The target is the ribonuclease P protein component from a Tissierellia bacterium.

Target sequence: MTSLKRNYEFQRAYSRGRSALTKYFVLYVVKTRKSQNHVGFTVSKKVGNAVVRNRIRRRLKEAFRSIPITACCYDIVIVARSRAKTVNYTTLRTTMEKELGRLIR

Starting antibody Fv, with each chain numbered sequentially: VH: EVQLVESGGGLIQPGGSLRLSCAASGLTVSTYDMHWVRQAPGKGLEWVSVLQDSGPTDYADSVKGRFTISRNNSKNTLYLQMNSLRAEDTAIYYCARSIHGTFDSWGQGTLVTVSS VL: DIQMTQSPSSVSASVGDRVTITCRASQGIYAAVAWYQQKPGKAPQLLIYAAKNLQSGVPPRFSGSGSGTDFTLTITSLQPEDFASYYCQQTFDMDRPTFGGGTKVEIK

Folding the sequences together gives this model.
Amino acid sequence: MTSLKRNYEFQRAYSRGRSALTKYFVLYVVKTRKSQNHVGFTVSKKVGNAVVRNRIRRRLKEAFRSIPITACCYDIVIVARSRAKTVNYTTLRTTMEKELGRLIR
Amino acid sequence: EVQLVESGGGLIQPGGSLRLSCAASGLTVSTYDMHWVRQAPGKGLEWVSVLQDSGPTDYADSVKGRFTISRNNSKNTLYLQMNSLRAEDTAIYYCARSIHGTFDSWGQGTLVTVSS
Amino acid sequence: DIQMTQSPSSVSASVGDRVTITCRASQGIYAAVAWYQQKPGKAPQLLIYAAKNLQSGVPPRFSGSGSGTDFTLTITSLQPEDFASYYCQQTFDMDRPTFGGGTKVEIK
Repeated sequence: MTSLKRNYEFQRAYSRGRSALTKYFVLYVVKTRKSQNHVGFTVSKKVGNAVVRNRIRRRLKEAFRSIPITACCYDIVIVARSRAKTVNYTTLRTTMEKELGRLIR
Repeated sequence: EVQLVESGGGLIQPGGSLRLSCAASGLTVSTYDMHWVRQAPGKGLEWVSVLQDSGPTDYADSVKGRFTISRNNSKNTLYLQMNSLRAEDTAIYYCARSIHGTFDSWGQGTLVTVSS
Repeated sequence: DIQMTQSPSSVSASVGDRVTITCRASQGIYAAVAWYQQKPGKAPQLLIYAAKNLQSGVPPRFSGSGSGTDFTLTITSLQPEDFASYYCQQTFDMDRPTFGGGTKVEIK
């Protein structure tokens, strides 16, 4: 599993992907012909300053890396919402695991 | 089945106060974000206030400082205390449950009329 | 706050017609849009959540589309019970939700 790097990959997920809204983030998944899964994280400037946004991005990354994913192959984009600032890690992770399991089967 | 029932509306003079109640059944008000949304006669929907499941509140600018949202968990009831009422507060007031920002359950509304 | 600009404000249509209602958000809100139906004298009812998902019990003639800033509600074959007002709502900032101005669908 590697990171998404290109803006068009994010835009494709937003426009063509299946989505789920949660209290803490919006989740997008789109099937690809790539050889592995890729993940990207978006944290809008409206969520907070650079320190706050980097903390949220790190917590989303940590939660994602802890979730086993056996299905292939998808581009996955996780967009933070404002409630991501204050959510505890366990709730963030369990919410993410549930919604990923629902969307990438 | 979820049911939300508003009460406490009526006719009041400008400057007066009213407290609206929203009695819930089929859901526990303390476990959801709960909102008040109003609709002036012949007009669209206007958000008024939120009480988050975790406790924080927020208000539309037009009512901030005059209205207070609260709940009583033992009565499973949401409240809106409305002070310093103005003619422009005349509306049907709905309580609503939010699921991830979307209002999936609404009460029938209670009418508040503010006029001399 | 995020503004929602809804159009048209009203439409006259006949049973069987295709009706399209649009909303534009003042900033990108991803898929975070809901659509509501309101009949005269009644509370709003949820039709569509997360831009494209039908609420349970909503007939399949209703559909939602769009992402980012531009969103559409479509009724593919208008029925007599569909004459009502419709509202979009941004759900991205869930602590300060905002609604479009509404669209009244009237019988021709």

All structures and binding effects here come from computation rather than measurement.

## Variant 1: VH D33W

If you make VH D33W in this binder, predicted binding drops sharply. In the parent, this CDR-H1 aspartate forms a salt bridge with target R83. Tryptophan removes the charge and adds a bulky ring, and either could be why the variant has no reliable docked structure.

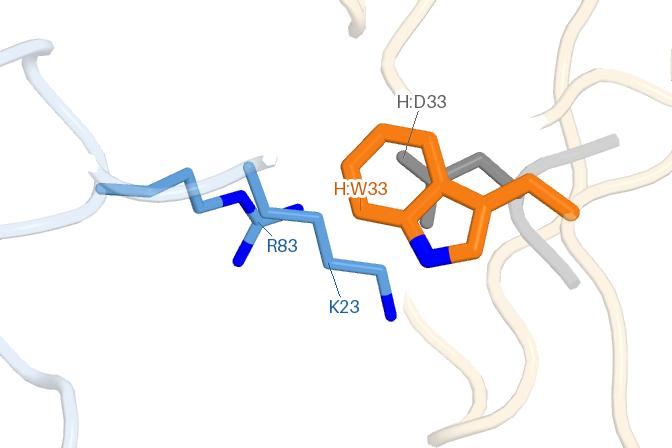
VH D33W near target K23 and R83, with the old side chain gray, the new one orange and target residues blue. Each close-up shows one of several predicted models, with close polar atoms joined by dashes; the discussion ignores those that don't recur across predictions.

## Variant 2: VL Y30N

VL Y30N makes the binder perform about the same in the predictions. The CDR-L1 tyrosine rests against target Y14, Y28 and V79, while the shorter asparagine reaches only the two tyrosines. Other contacts shift too: VL F92 loses its hold on target R81, while VL K52 gains hydrogen bonds to the target backbone at R16 and G17. Such changes may offset one another.

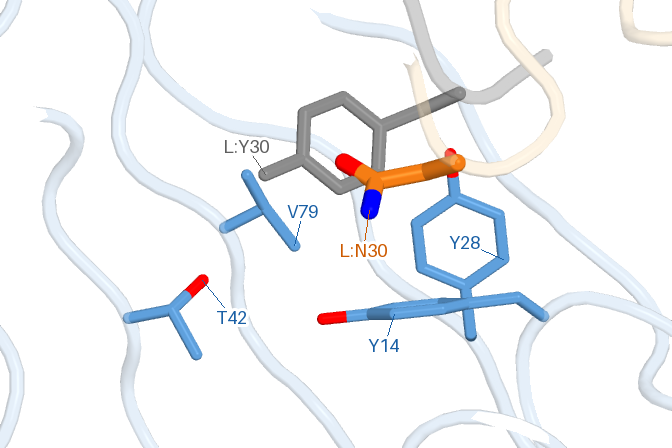
VL Y30N beside target Y14, Y28, T42 and V79.

## Variant 3: VL D95Y

It would seem that VL D95Y leaves predicted affinity far lower. This CDR-L3 aspartate lies against target R83 and pairs with its charge. A large, neutral tyrosine cannot supply that salt bridge, and no dependable binding arrangement emerges.

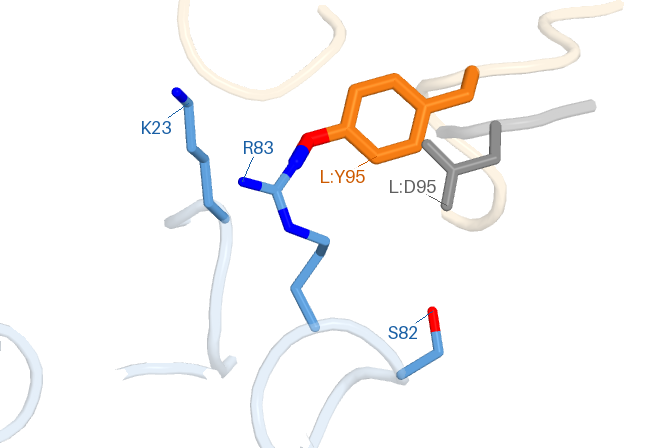
VL D95Y with target K23, S82 and R83.

## Variant 4: VL A31V

Once VL A31V is in place, the binder is predicted to hold the target more tightly. The CDR-L1 alanine hydrogen-bonds to target Y28 through its backbone, whereas valine packs against that residue. Two extra methyl groups probably make a better nonpolar fit with this target strand. The variant becomes the parent.

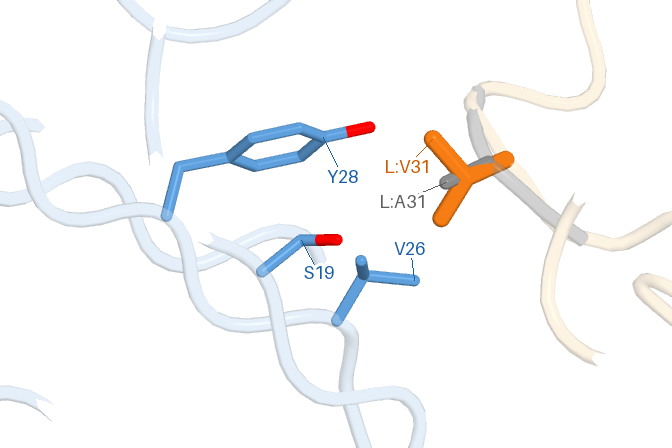
VL A31V next to target S19, V26 and Y28.

## Variant 5: VL D95Y

Modelled engagement of the target by VL D95Y, now on the valine-bearing parent, falls steeply. The aspartate's salt bridge to target R83 is again lost, and the complex again cannot be placed with confidence. The gain in CDR-L1 does not appear to make this position more forgiving.

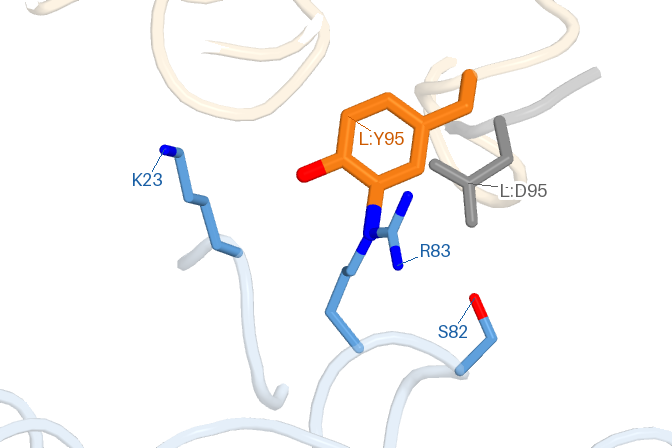
VL D95Y in the updated parent, near target K23, S82 and R83.

## Variant 6: VL M94E

If you make VL M94E, computed binding goes down a long way. The CDR-L3 methionine packs against target K23 and R83. Glutamate keeps the R83 contact and forms salt bridges to both R81 and R83, but leaves K23. Lysine and arginine have long hydrocarbon stems that suit methionine, and the new ion pairs may not repay the cost of stripping water from a carboxylate.

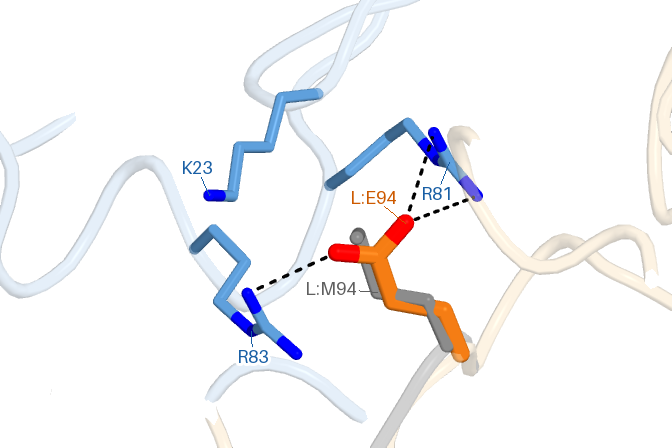
VL M94E among target K23, R81 and R83.

## Variant 7: VH Q52E

VH Q52E makes no clear difference to predicted binding. The CDR-H2 glutamine lies against target R83, and the similarly shaped glutamate keeps that contact while adding a salt bridge. That arginine already has acidic partners, so another may have little to offer. The parent keeps its glutamine.

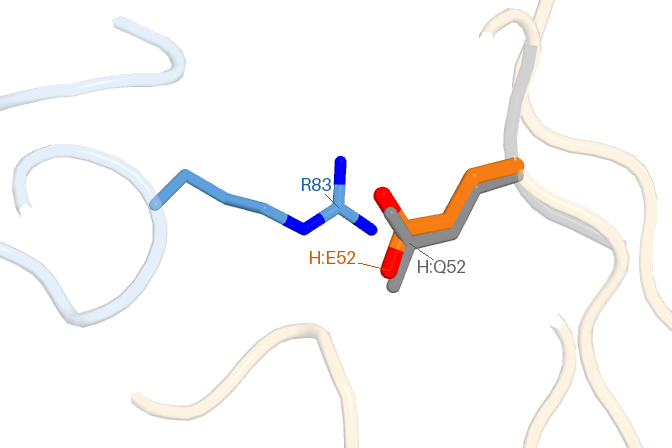
VH Q52E alongside target R83.

## Variant 8: VL F92W

It appears that VL F92W leaves modelled affinity higher. In CDR-L3, phenylalanine packs against target V79 and R81. Tryptophan keeps both and also reaches V26, so its broader ring plausibly covers more of the hydrophobic surface on the target's strands. This variant is the new parent, carrying VL A31V/F92W.

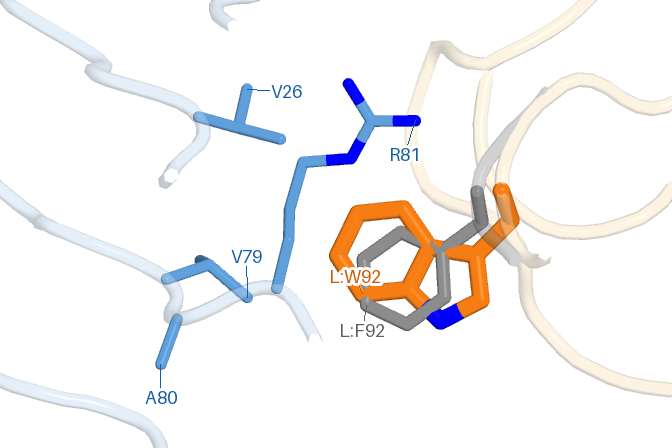
VL F92W against target V26, V79, A80 and R81.

## Variant 9: VL M94E

Once VL M94E is added to this parent, the binder is expected to bind more loosely. Glutamate again trades methionine's packing against target K23 for salt bridges to R81 and R83. Meanwhile, VH H100 loses its hydrogen bonds to target K23 and R81. Two parents now suggest that nonpolar packing serves VL position 94 better than charge pairing.

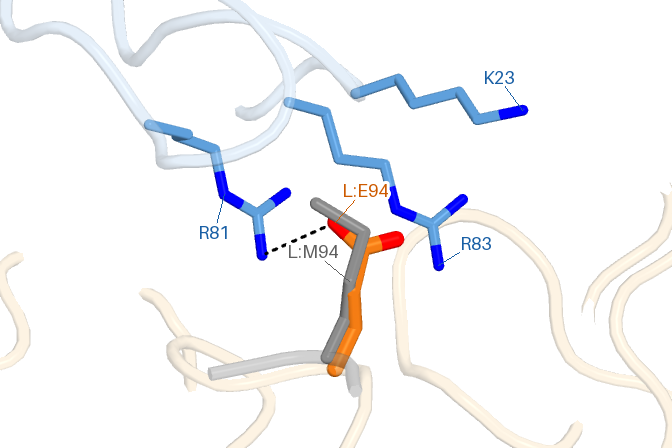
VL M94E in the tryptophan-bearing parent, with target K23, R81 and R83.

## Variant 10: VH H100A

Predicted engagement of the target by the VH H100A variant strengthens. The CDR-H3 histidine touches target T22, hydrogen-bonds to the backbone of K23, and uses its own backbone to bond with R81. Alanine keeps the T22 and R81 contacts but loses the K23 bond, and VL W92 also loses its packing against target V79.

These losses do not explain the gain, though a smaller residue may sit more easily against the target's loops. The mutation joins the parent.

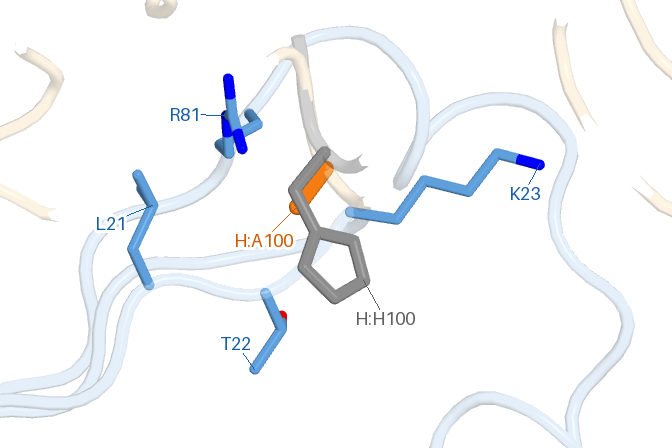
VH H100A near target L21, T22, K23 and R81.

## Variant 11: VL K52R

If you make VL K52R, predicted binding stays put. The CDR-L2 lysine only grazes target G17, and arginine brushes Y14 and S15 as well. The charge is the same and the contacts remain faint, which fits a position at the rim of the interface. The parent is unchanged.

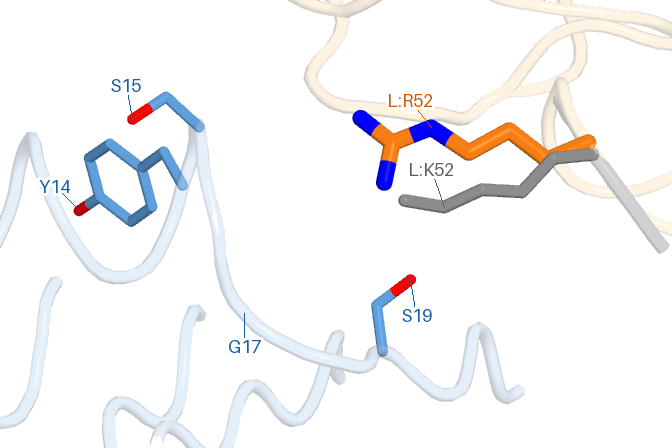
VL K52R near target Y14, S15, G17 and S19.

## Variant 12: VL A50S

VL A50S has essentially no effect on computed binding. Both alanine and serine at this CDR-L2 position sit against target L21. Serine is still small, and its hydroxyl finds no new target partner, so the fit is probably much the same. Alanine stays.

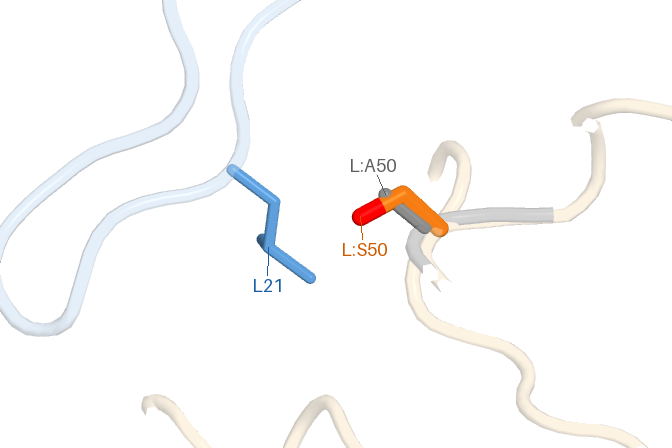
VL A50S beside target L21.

## Variant 13: VL Y30F

It would seem that VL Y30F leaves predicted affinity about where it was. Phenylalanine preserves the tyrosine's packing against target Y14, Y28 and V79, so the hydroxyl looks dispensable. Since asparagine is tolerated in an earlier parent, even the ring may be optional. Tyrosine is retained.

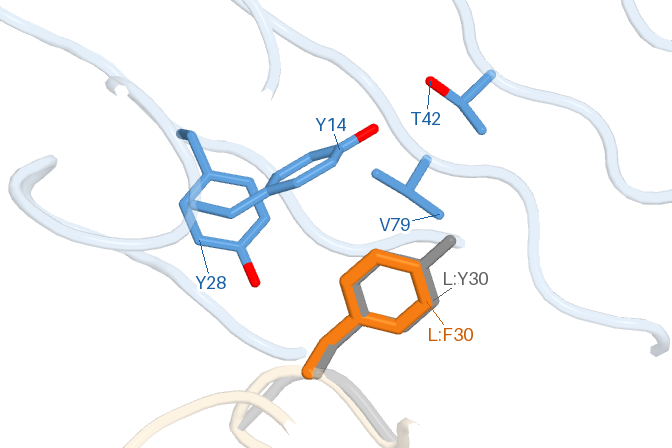
VL Y30F with target Y14, Y28, T42 and V79.

## Variant 14: VH T31I

With VH T31I in place, the binder is modelled to bind much as before. Neither threonine nor isoleucine at this CDR-H1 position makes lasting contact with the target. The extra hydrophobic surface has nothing to pack against, and the mutation is not carried forward.

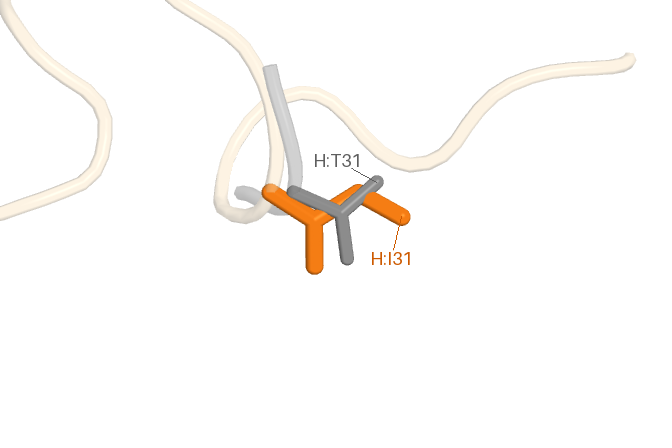
VH T31I, with no target residue close enough to be drawn.

## Variant 15: VL A32K

Computed engagement of the target by the VL A32K variant weakens dramatically. The CDR-L1 alanine nestles against target L21, whereas the lysine variant yields no trustworthy complex. A long, positive side chain is probably a poor match for a snug hydrophobic spot close to target R81.

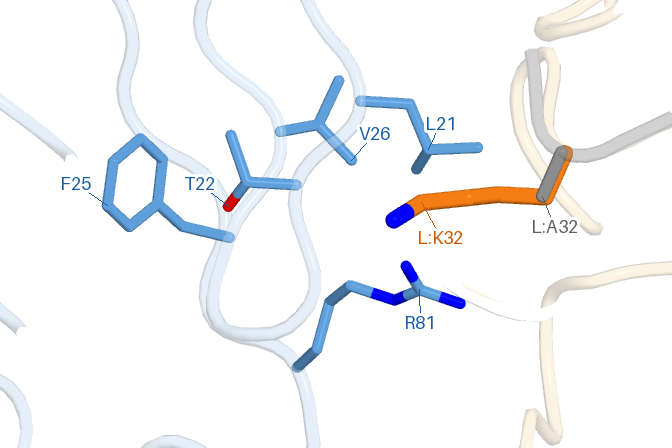
The VL A32K variant laid onto the parent's pose, with target L21, T22, F25, V26 and R81.

## Variant 16: VL V31Y

If you make VL V31Y, predicted binding falls heavily. In the current parent, valine only lightly touches target S19, L21, V26 and Y28. Tyrosine packs against all four plus A20, and hydrogen-bonds to S19 and the backbone of A20 and L21. Elsewhere, VL S67 loses its bond to the backbone of target Y14.

The richer local contacts do not account for the drop. One possibility is that valine is about the right size, while a ring pushes the partners out of their best alignment.

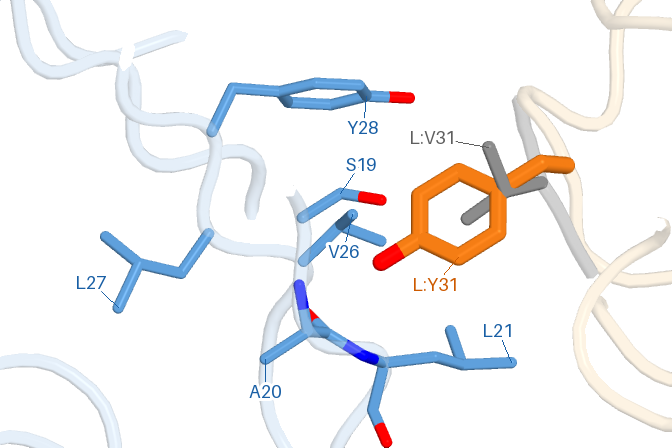
VL V31Y among target S19, A20, L21, V26, L27 and Y28.

## Variant 17: VL T91S

VL T91S leaves the binder's predicted grip about the same. This CDR-L3 residue hydrogen-bonds to target R81 through its backbone, and serine does so just as threonine does. The methyl group apparently matters little, and the parent keeps threonine.

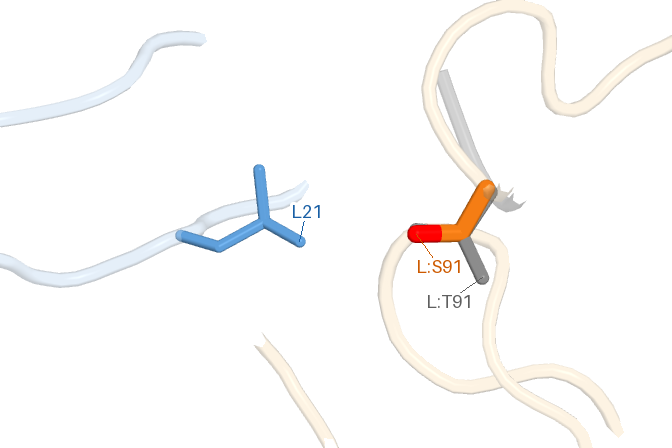
VL T91S near target L21.

## Variant 18: VH D33P

It looks as though VH D33P leaves computed affinity lower. The CDR-H1 aspartate now forms salt bridges with both target K23 and R83, while proline makes no persistent target contact. VH Q52 switches from packing against R83 to hydrogen-bonding with it, evidently without making up the difference. As with tryptophan, losing the negative charge is a likely cause.

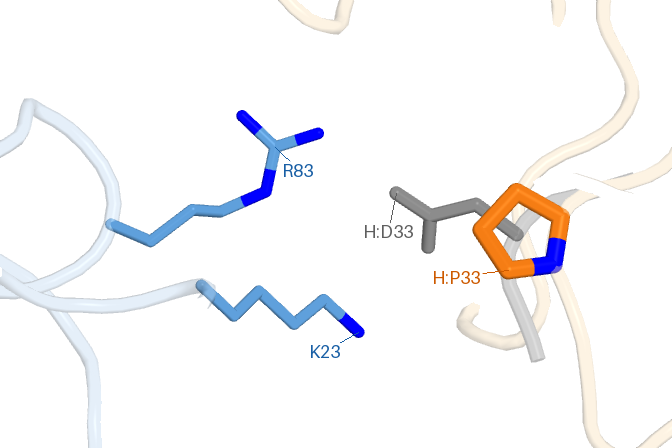
VH D33P beside target K23 and R83.

## What the predictions favor

The best design combines VH H100A with VL A31V/F92W. It has a confidently modelled interface and is predicted to bind far better than the starting antibody.

Final sequence: VH: EVQLVESGGGLIQPGGSLRLSCAASGLTVSTYDMHWVRQAPGKGLEWVSVLQDSGPTDYADSVKGRFTISRNNSKNTLYLQMNSLRAEDTAIYYCARSIAGTFDSWGQGTLVTVSS VL: DIQMTQSPSSVSASVGDRVTITCRASQGIYVAVAWYQQKPGKAPQLLIYAAKNLQSGVPPRFSGSGSGTDFTLTITSLQPEDFASYYCQQTWDMDRPTFGGGTKVEIK

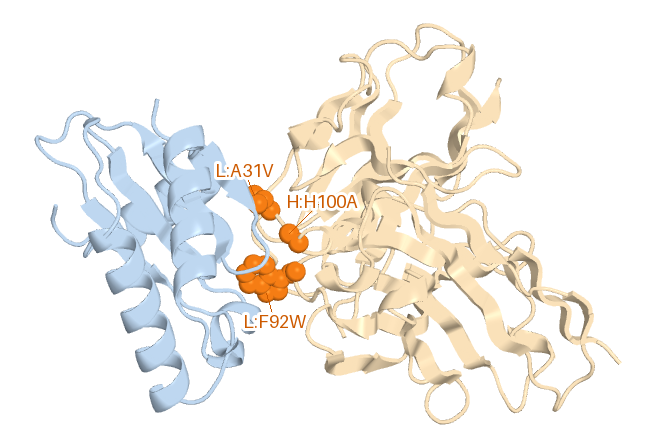
The whole final complex, with the target pale blue, the binder pale orange and side chains that differ from the start as orange spheres.

Around target K23 and R83, the predictions favor aspartates at VH 33 and VL 95, with VH D53 also pairing with K23. Between the target's basic side chains, they prefer the nonpolar methionine at VL 94. Target R81 is held by backbone hydrogen bonds from VH A100, VL T91 and VL W92, and alanine does better than histidine at VH 100.

On the strands carrying target L21, V26, Y28 and V79, the predictions favor hydrophobic residues of well-matched size: tryptophan at VL 92, valine at VL 31 and alanine at VL 32. VL 30, 50, 52 and 91 and VH 31 and 52 tolerate the substitutions tried without clear benefit.

The changes to avoid are replacing the aspartate at VH 33 or VL 95, putting an acid at VL 94, and placing a large ring at VL 31 or a long, charged residue at VL 32. On this target, extra salt bridges and hydrogen bonds do not by themselves improve predicted binding.